A binder for this site on the polyubiquitin-like protein of Nelumbo nucifera has to cover nonpolar and aromatic patches while accommodating the charged and polar groups among them. The starting design is a 93-residue minibinder that meets this surface mainly through its second and third helices.

Target sequence: MHITIRTQERHTYQIEVTPSMTFLEVKQKMEQISGAGVARQSLWLYGSEVRDDRDMEFYDIEDGATIILNYERVSLGYTFPIVAKTPTEELSVEVEEALTVAKLKERIQAIAKIPVEKMALFHFSREMEDALFLSAYFVTEDSKIEIKLLP

Starting binder sequence: GVVVDEETAEEAIELAEEVRDMAEENNLSEDLTQQEHGLMGFLEHLRFLLDMLEDEEVTDEDKELVKEMINATSDAIVRQAKALIEKIKEEVQ

Predicted starting complex, target first:
């Protein structure tokens, strides 16, 4: 069956679910779509937040039901770690939401000795553009950023 | 100080909404659907940043940073939305 996830900006996403699927699994699907980590999501039905550990059947979710998704606001001036993954290692990198992707690449170069021009960064399979900020990709504490080496 | 390019921000919103409407009207491939979802993420982010400029509790220093983020996000949305519109038109034909 299908449900509709609607954000506060009235964007809708239709996702396929089963009666036994939990709301944690729904959040994980939305994380794959948006990059916004599960911890930044809250799901709401009829004005009440649903529990992550309960399934569609517990809340009597029917085909075509609408669930409201709220994201946490951007937090400027807060520093947090992310995990940058190379094919051979994982690196902990301190970042902030208002850091550009270009500057993140510079920090990775300093740690892993990979030239900036040789790396492409991905968050949930979306290539991150140098001029954009980490917040545009919903990067949060302990986000996993994949490093792919360019020819 | 940083100046928000309001014309580009307005264009970004209009183009992203056009992409959303095209995606609702058409049966897009998985690749184009993923690109449309990514674009909607940027639109969510842009609108959130615009709300922060109107928030009196956000400091003037932070608002200068938000203006930079708005301009970068708007530019990316315009470029990506235009490219995606062309790809959708090609696929639908």
């Amino acid at each position: 069956m299908h449900i509709t996830i609607r954000t506060q900006e009235r964007h809708t996403y239709q996702i396929e679910v089963t009666p036994s699927m939990t709301f944690l699994e729904v959040k994980q699907k939305m994380e794959q779509i948006s990059g916004a980590g599960v911890a930044r999501q809250s799901l709401w039905l009829y004005g009440s937040e649903v529990r992550d550990d309960r399934d569609m059947e517990f809340y009597d979710i029917e085909d075509g039901a609408t669930i409201i998704l709220n994201y946490e606001r951007v937090s400027l001036g807060y520093t947090f770690p992310i995990v940058a993954k190379t094919p051979t290692e994982e690196l902990s990198v301190e970042v902030e939401e208002a850091l550009t992707v270009a500057k993140l690449k510079e920090r990775i170069q300093a740690i892993a000795k990979i030239p900036v021009e040789k790396m492409a960064l991905f968050h949930f399979s979306r290539e991150m553009e140098d001029a954009l900020f980490l917040s545009a990709y919903f990067v949060t504490e302990d986000s996993k950023i994949e490093i792919k080496l360019l020819p | 100080g940083v100046v928000v390019d309001e014309e580009t921000a307005e264009e970004a919103i209009e183009l992203a909404e056009e992409v959303r409407d095209m995606a609702e009207e058409n049966n897009l491939s998985e690749d184009l659907t993923q690109q449309e979802h990514g674009l909607m993420g940027f639109l969510e982010h842009l609108r959130f940043l615009l709300d922060m400029l109107e928030d009196e509790e956000v400091t003037d220093e932070d608002k200068e940073l938000v203006k930079e983020m708005i301009n970068a996000t708007s530019d990316a949305i315009v470029r990506q939305a235009k490219a995606l519109i062309e790809k959708i038109k090609e696929e639908v034909q």

All structures and binding outcomes here are computed, and none is measured. Each variant is built from and compared with the parent sequence, the best design up to that point. Edited residues always belong to the binder.

## Variant 1

Problem: Glu44, in helix 2, hydrogen-bonds to target Thr7 and touches target Glu9. Does binding survive serine in place of Glu44?

Solution: Yes, predicted binding is essentially intact, and the parent sequence stays. Serine hydrogen-bonds to target Glu9, while binder Arg47 loses its salt bridge to that residue. The polar gains and losses may roughly cancel.

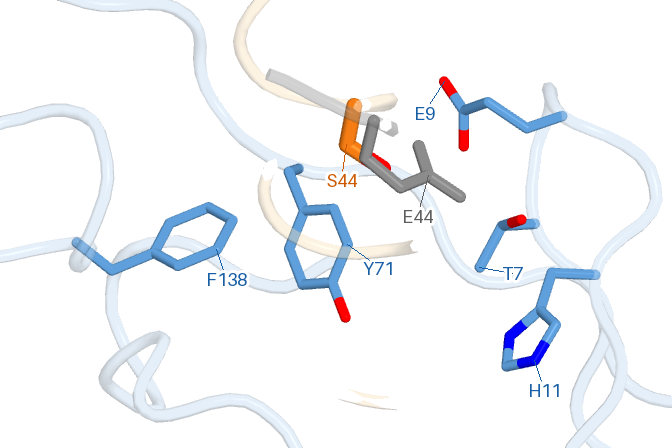
Serine (orange) in place of Glu44 (gray), with target residues including Thr7 and Glu9 (blue). Each close-up shows one of several predicted models, with close polar atoms joined by dashes; only those that persist from model to model count as bonds in the text.

## Variant 2

Problem: Asp51, in helix 2, has no lasting target contact, and Asp62, in helix 3, rests against target Leu76. Is glutamate in place of both bad news for binding?

Solution: Yes, predicted binding falls sharply. The binder shifts, and neither glutamate holds a contact. A longer side chain may fit poorly at position 62, though the two edits cannot be separated.

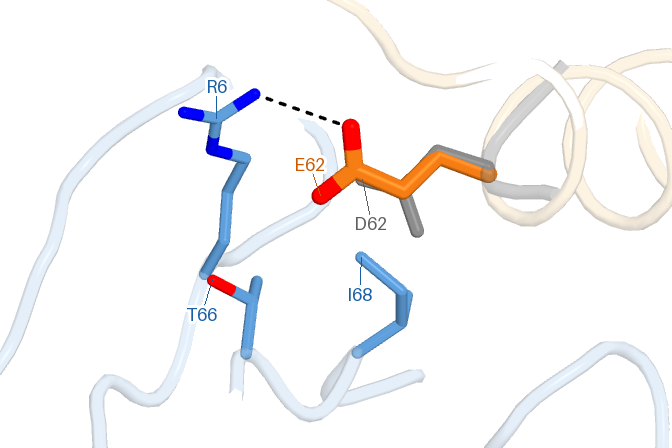
Glutamate in place of Asp62, with the old binder overlaid on the new pose near target Arg6, Thr66 and Ile68.

## Variant 3

Problem: His37, in helix 2, lies against target Tyr13 and Ile33, and Gln80, in helix 3, hydrogen-bonds to target Glu129. Do glutamate in place of His37 and isoleucine in place of Gln80 weaken or strengthen binding?

Solution: They greatly weaken predicted binding, leaving no reliable bound arrangement. Either a charge beside a nonpolar patch or the loss of a hydrogen-bonding amide could be responsible.

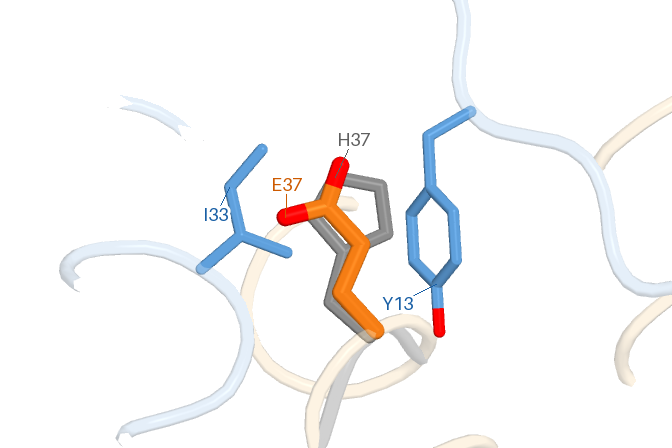
Glutamate in place of His37, overlaid on the parent pose beside target Tyr13 and Ile33.

## Variant 4

Problem: His45, in helix 2, hydrogen-bonds to target Ser135 and touches target Ala136. Should I expect lysine in place of His45 to boost binding?

Solution: No, expect a steep decline. The binder can no longer be placed with confidence. A flexible, charged lysine probably cannot reproduce the ring's combination of compact packing and a directed hydrogen bond.

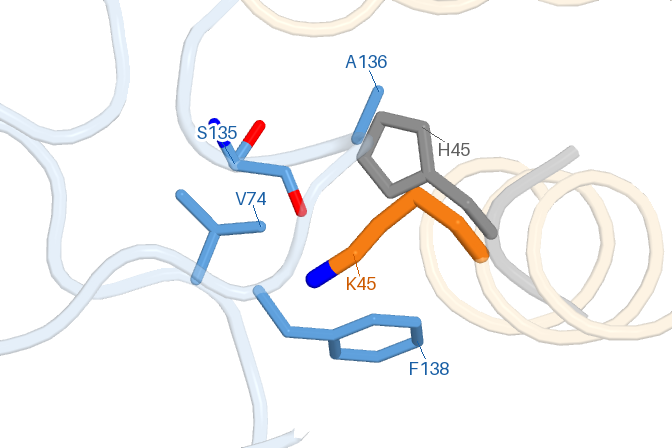
Lysine in place of His45, with target Val74, Ser135, Ala136 and Phe138.

## Variant 5

Problem: Met52, in helix 2, touches target Leu76, and Arg79, in helix 3, forms a salt bridge with target Glu129. Would you keep or drop a variant with arginine in place of Met52 and glutamine in place of Arg79?

Solution: Either way, predicted binding hardly shifts, so the parent sequence stays. Arg52 still reaches target Leu76 and pairs with target Glu97, while Gln79 has no stable partner. Binder Met40, Arg47 and Met69 lose their respective contacts with target His11, Glu9 and Leu76. The new salt bridge may offset these losses.

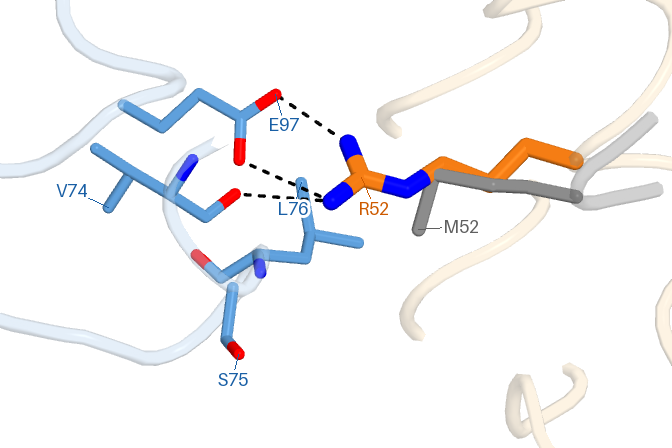
Arginine in place of Met52, with target Leu76 and Glu97.

## Variant 6

Problem: Asp62 sits in helix 3 against target Leu76. Does binding survive isoleucine in place of Asp62 intact?

Solution: No, it is predicted to weaken severely, with no dependable pose. A nonpolar partner for leucine sounds reasonable, but this result and the earlier glutamate variant suggest that the position suits a short polar side chain.

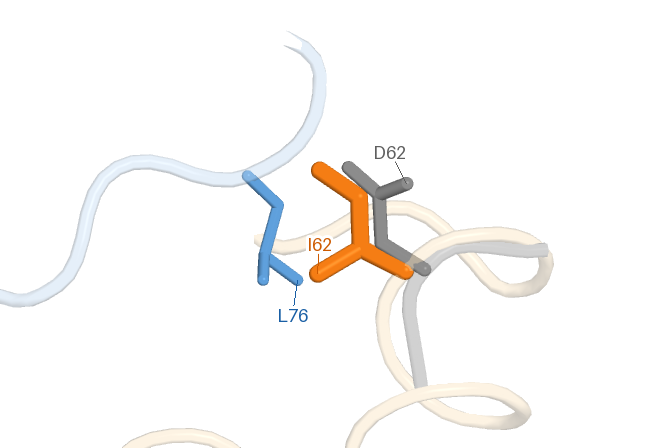
Isoleucine in place of Asp62, overlaid on the parent pose beside target Leu76.

## Variant 7

Problem: Glu44 contacts target Thr7 and Glu9, and Arg79 pairs with target Glu129. May I ask whether aspartate in place of Glu44, with glutamine in place of Arg79, is bad news?

Solution: Yes, it is very bad news for predicted binding, and the binder's placement becomes uncertain. Glutamine was tolerated alongside Arg52, whose extra salt bridge is absent here. Aspartate may also hold its charge awkwardly near target Glu9, but neither edit is isolated.

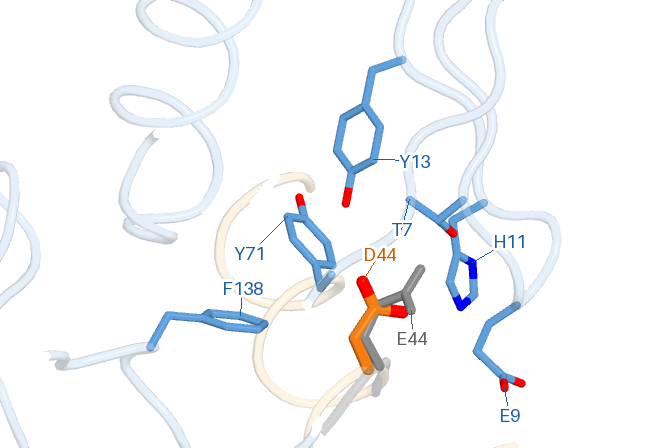
Aspartate in place of Glu44, overlaid on the parent pose near target Thr7 and Glu9.

## Variant 8

Problem: Leu43, in helix 2, has no persistent target contact, while Met69, in helix 3, nestles among target Leu76, Ala98 and Phe133. Do threonine in place of Leu43 and arginine in place of Met69 weaken or strengthen binding?

Solution: They weaken modelled binding drastically, and no convincing complex forms. Arginine plausibly brings charge into a greasy patch, although threonine, a poor helix former, could also contribute.

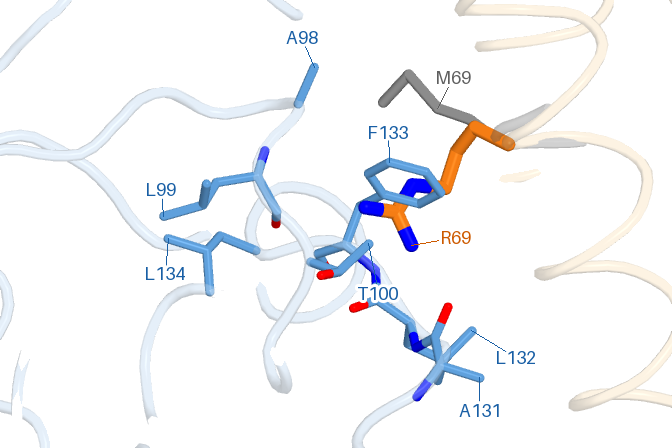
Arginine in place of Met69, overlaid on the parent pose near target Ala98 and Phe133.

## Variant 9

Problem: His37 touches target Tyr13 and Ile33, and Ala72, in helix 3, touches target Phe133. Should I expect a boost from phenylalanine in place of His37 and isoleucine in place of Ala72?

Solution: No, expect a decline. Both positions keep their partners, with Phe37 adding target His11 and Ile72 adding target Leu132. These broader contacts do not explain the loss.

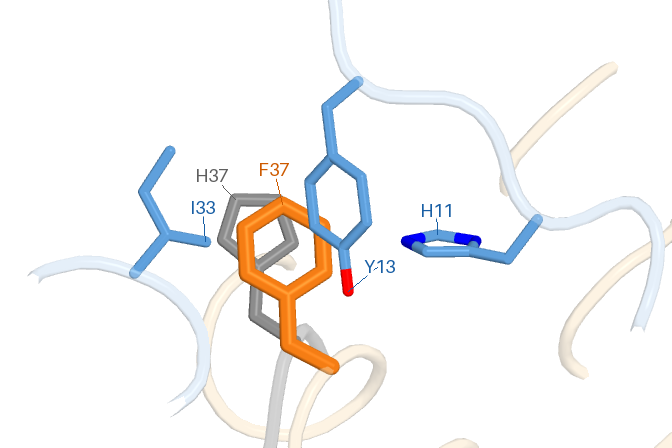
Phenylalanine in place of His37, with target His11, Tyr13 and Ile33.

## Variant 10

Problem: Leu65, in helix 3, leans on target Ala98. Would you keep or drop the variant with methionine in place of Leu65?

Solution: Drop it, since predicted binding suffers badly and no trustworthy pose emerges. Both residues are nonpolar, so leucine's branched shape may be what matters.

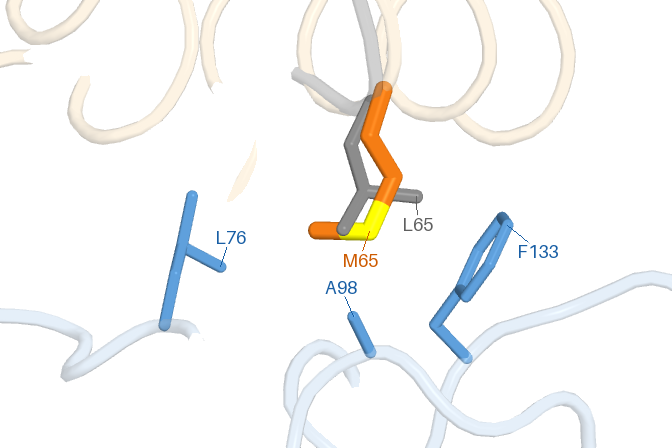
Methionine in place of Leu65, overlaid on the parent pose near target Leu76, Ala98 and Phe133.

## Variant 11

Problem: Arg79 links helix 3 to target Glu129 through a salt bridge. Does binding survive asparagine in place of Arg79 intact?

Solution: No, computed binding weakens greatly. The binder adopts a different pose, where Asn79 has no lasting contact. The salt bridge probably matters when nothing compensates for its removal.

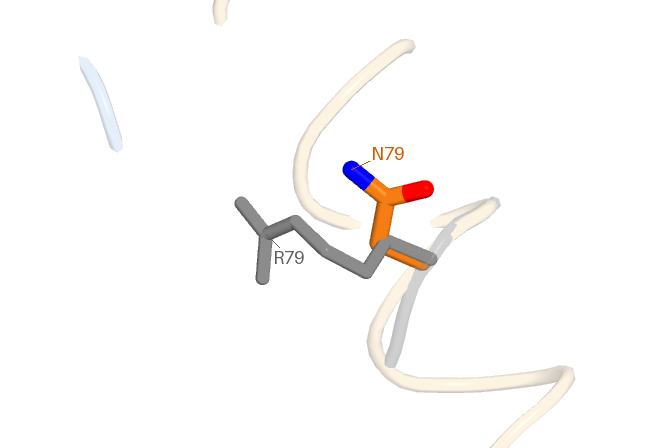
Asparagine in place of Arg79, with the old binder overlaid on the new pose and no target residue near enough to draw.

## Variant 12

Problem: Met69 lies among target Leu76, Ala98 and Phe133. Is tyrosine in place of Met69 bad news for binding?

Solution: Yes, predicted binding is far poorer, without a well-defined complex. This patch may need a pliable nonpolar chain, which neither tyrosine nor the earlier arginine supplies.

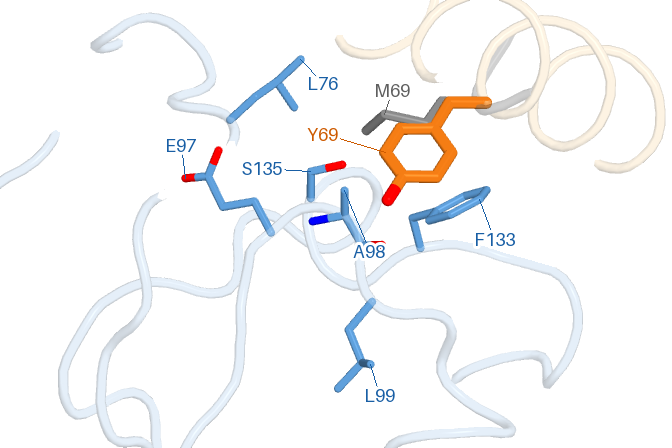
Tyrosine in place of Met69, overlaid on the parent pose near target Leu76, Ala98 and Phe133.

## Variant 13

Problem: Phe42, in helix 2, presses against target Leu132, Ala136 and Tyr137. Does arginine in place of Phe42 weaken or strengthen binding?

Solution: It weakens predicted binding severely, leaving the pose unresolved. Burying a charge where an aromatic ring covered nonpolar surface is probably costly.

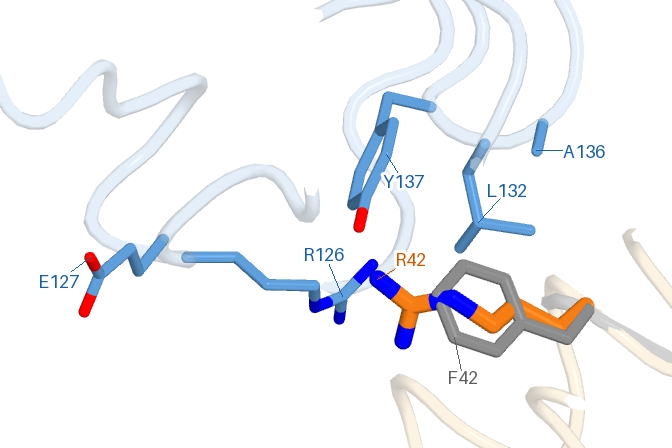
Arginine in place of Phe42, overlaid on the parent pose near target Arg126, Leu132, Ala136 and Tyr137.

## Variant 14

Problem: Along helix 2, His37 touches target Tyr13 and Ile33, and Glu44 contacts target Thr7 and Glu9. Should I expect tyrosine in place of both to boost binding?

Solution: Yes, a boost is predicted, and this variant becomes the parent sequence. Tyr37 keeps histidine's partners. Tyr44 lies against target Thr7, Gln8, Tyr71 and Phe138 and hydrogen-bonds to the backbone of that Tyr71. Reaching this aromatic patch may explain the gain, but neither edit can be credited alone.

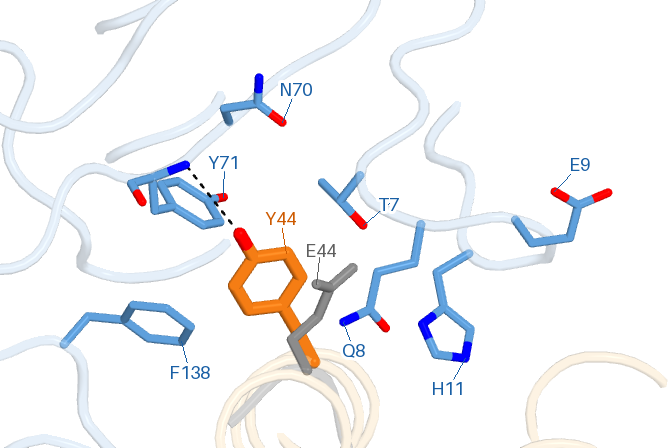
Tyrosine in place of Glu44, with target Thr7, Gln8, Tyr71 and Phe138.

## Variant 15

Problem: Gly41, in helix 2, only grazes target Phe138. Would you keep or drop the variant with methionine in place of Gly41?

Solution: Keep it as the new parent sequence, since predicted binding improves. Methionine reaches target Ser34, Tyr71 and Phe138. Binder Thr33 also gains contact with target Tyr13, and binder Glu36 and Tyr37 with target His11. The side chain probably fills an empty space, and replacing glycine may steady the helix.

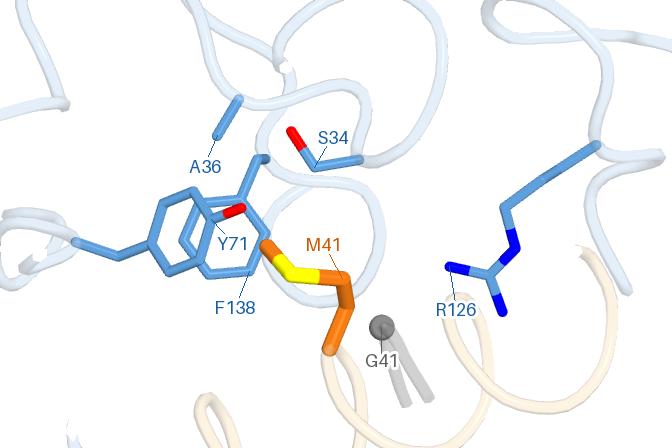
Methionine in place of Gly41, with target Ser34, Tyr71 and Phe138.

## Variant 16

Problem: Arg47, in helix 2, forms a salt bridge with target Glu9. Does binding survive tyrosine in place of Arg47?

Solution: Yes, modelled binding is about the same, and the parent sequence keeps arginine. Tyrosine rests against target Glu9, suggesting that the charge pair is dispensable or that packing makes up for it.

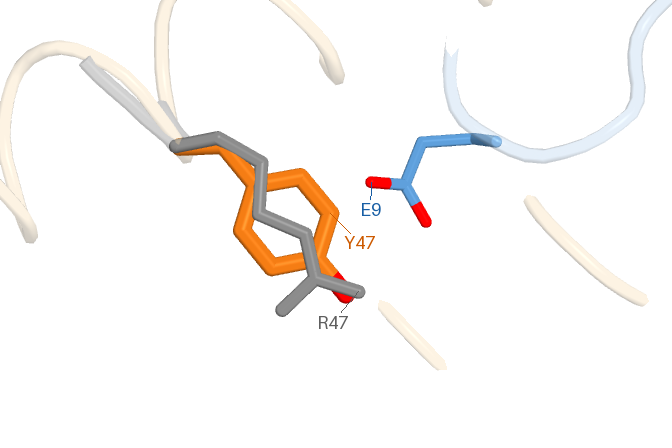
Tyrosine in place of Arg47, with target Glu9.

## Variant 17

Problem: In the current parent sequence, Tyr44 touches target Gln8, Glu9 and Tyr71, and Met52 touches target Arg73 and Leu76. May I ask whether phenylalanine in place of Tyr44, with serine in place of Met52, is bad news?

Solution: Yes, predicted binding drops steeply, and no credible pose remains. Phenylalanine lacks the hydroxyl, and serine is probably too short to reach target Leu76 as methionine and arginine do. Either loss could be responsible.

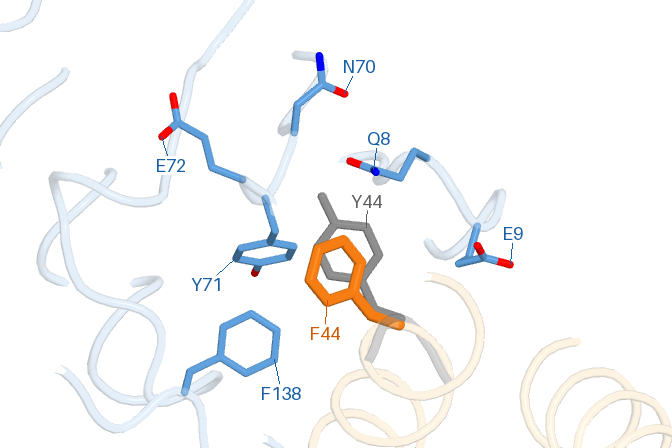
Phenylalanine in place of Tyr44, overlaid on the parent pose near target Gln8, Glu9 and Tyr71.

## What this target wants

The best design overall is variant 15, which carries tyrosine in place of His37, methionine in place of Gly41 and tyrosine in place of Glu44. It is predicted to bind better than the starting design, with a confidently modelled interface.

Final binder sequence: GVVVDEETAEEAIELAEEVRDMAEENNLSEDLTQQEYGLMMFLYHLRFLLDMLEDEEVTDEDKELVKEMINATSDAIVRQAKALIEKIKEEVQ

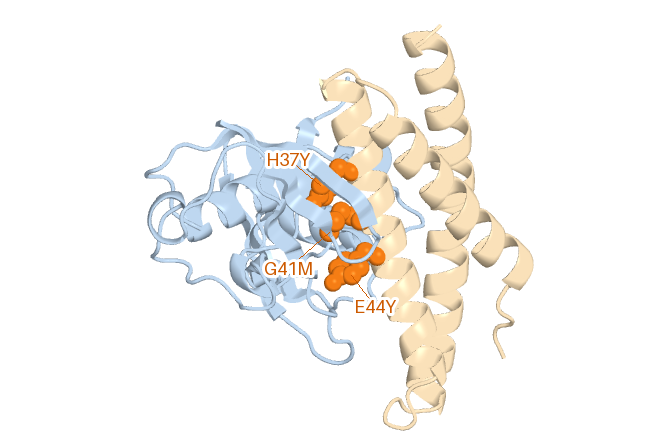
The final complex, with the target pale blue, the binder pale orange and side chains that differ from the start as orange spheres.

On binder helix 2, the predictions favor large, uncharged side chains facing the target's Tyr13, Tyr71 and Phe138: tyrosines together at 37 and 44, with methionine between them at 41. They also favor keeping the aromatic Phe42, the hydrogen-bonding His45 and probably a long side chain at 52. Position 47 accepts either arginine or tyrosine.

On binder helix 3, they favor the short Asp62, the branched Leu65 and the flexible Met69 against target Leu76, Ala98 and Phe133, with binder Arg79 paired to target Glu129. They argue against putting charge on nonpolar patches, removing that salt bridge without compensation, and assuming that a similar or bulkier side chain will fit where the binder already packs.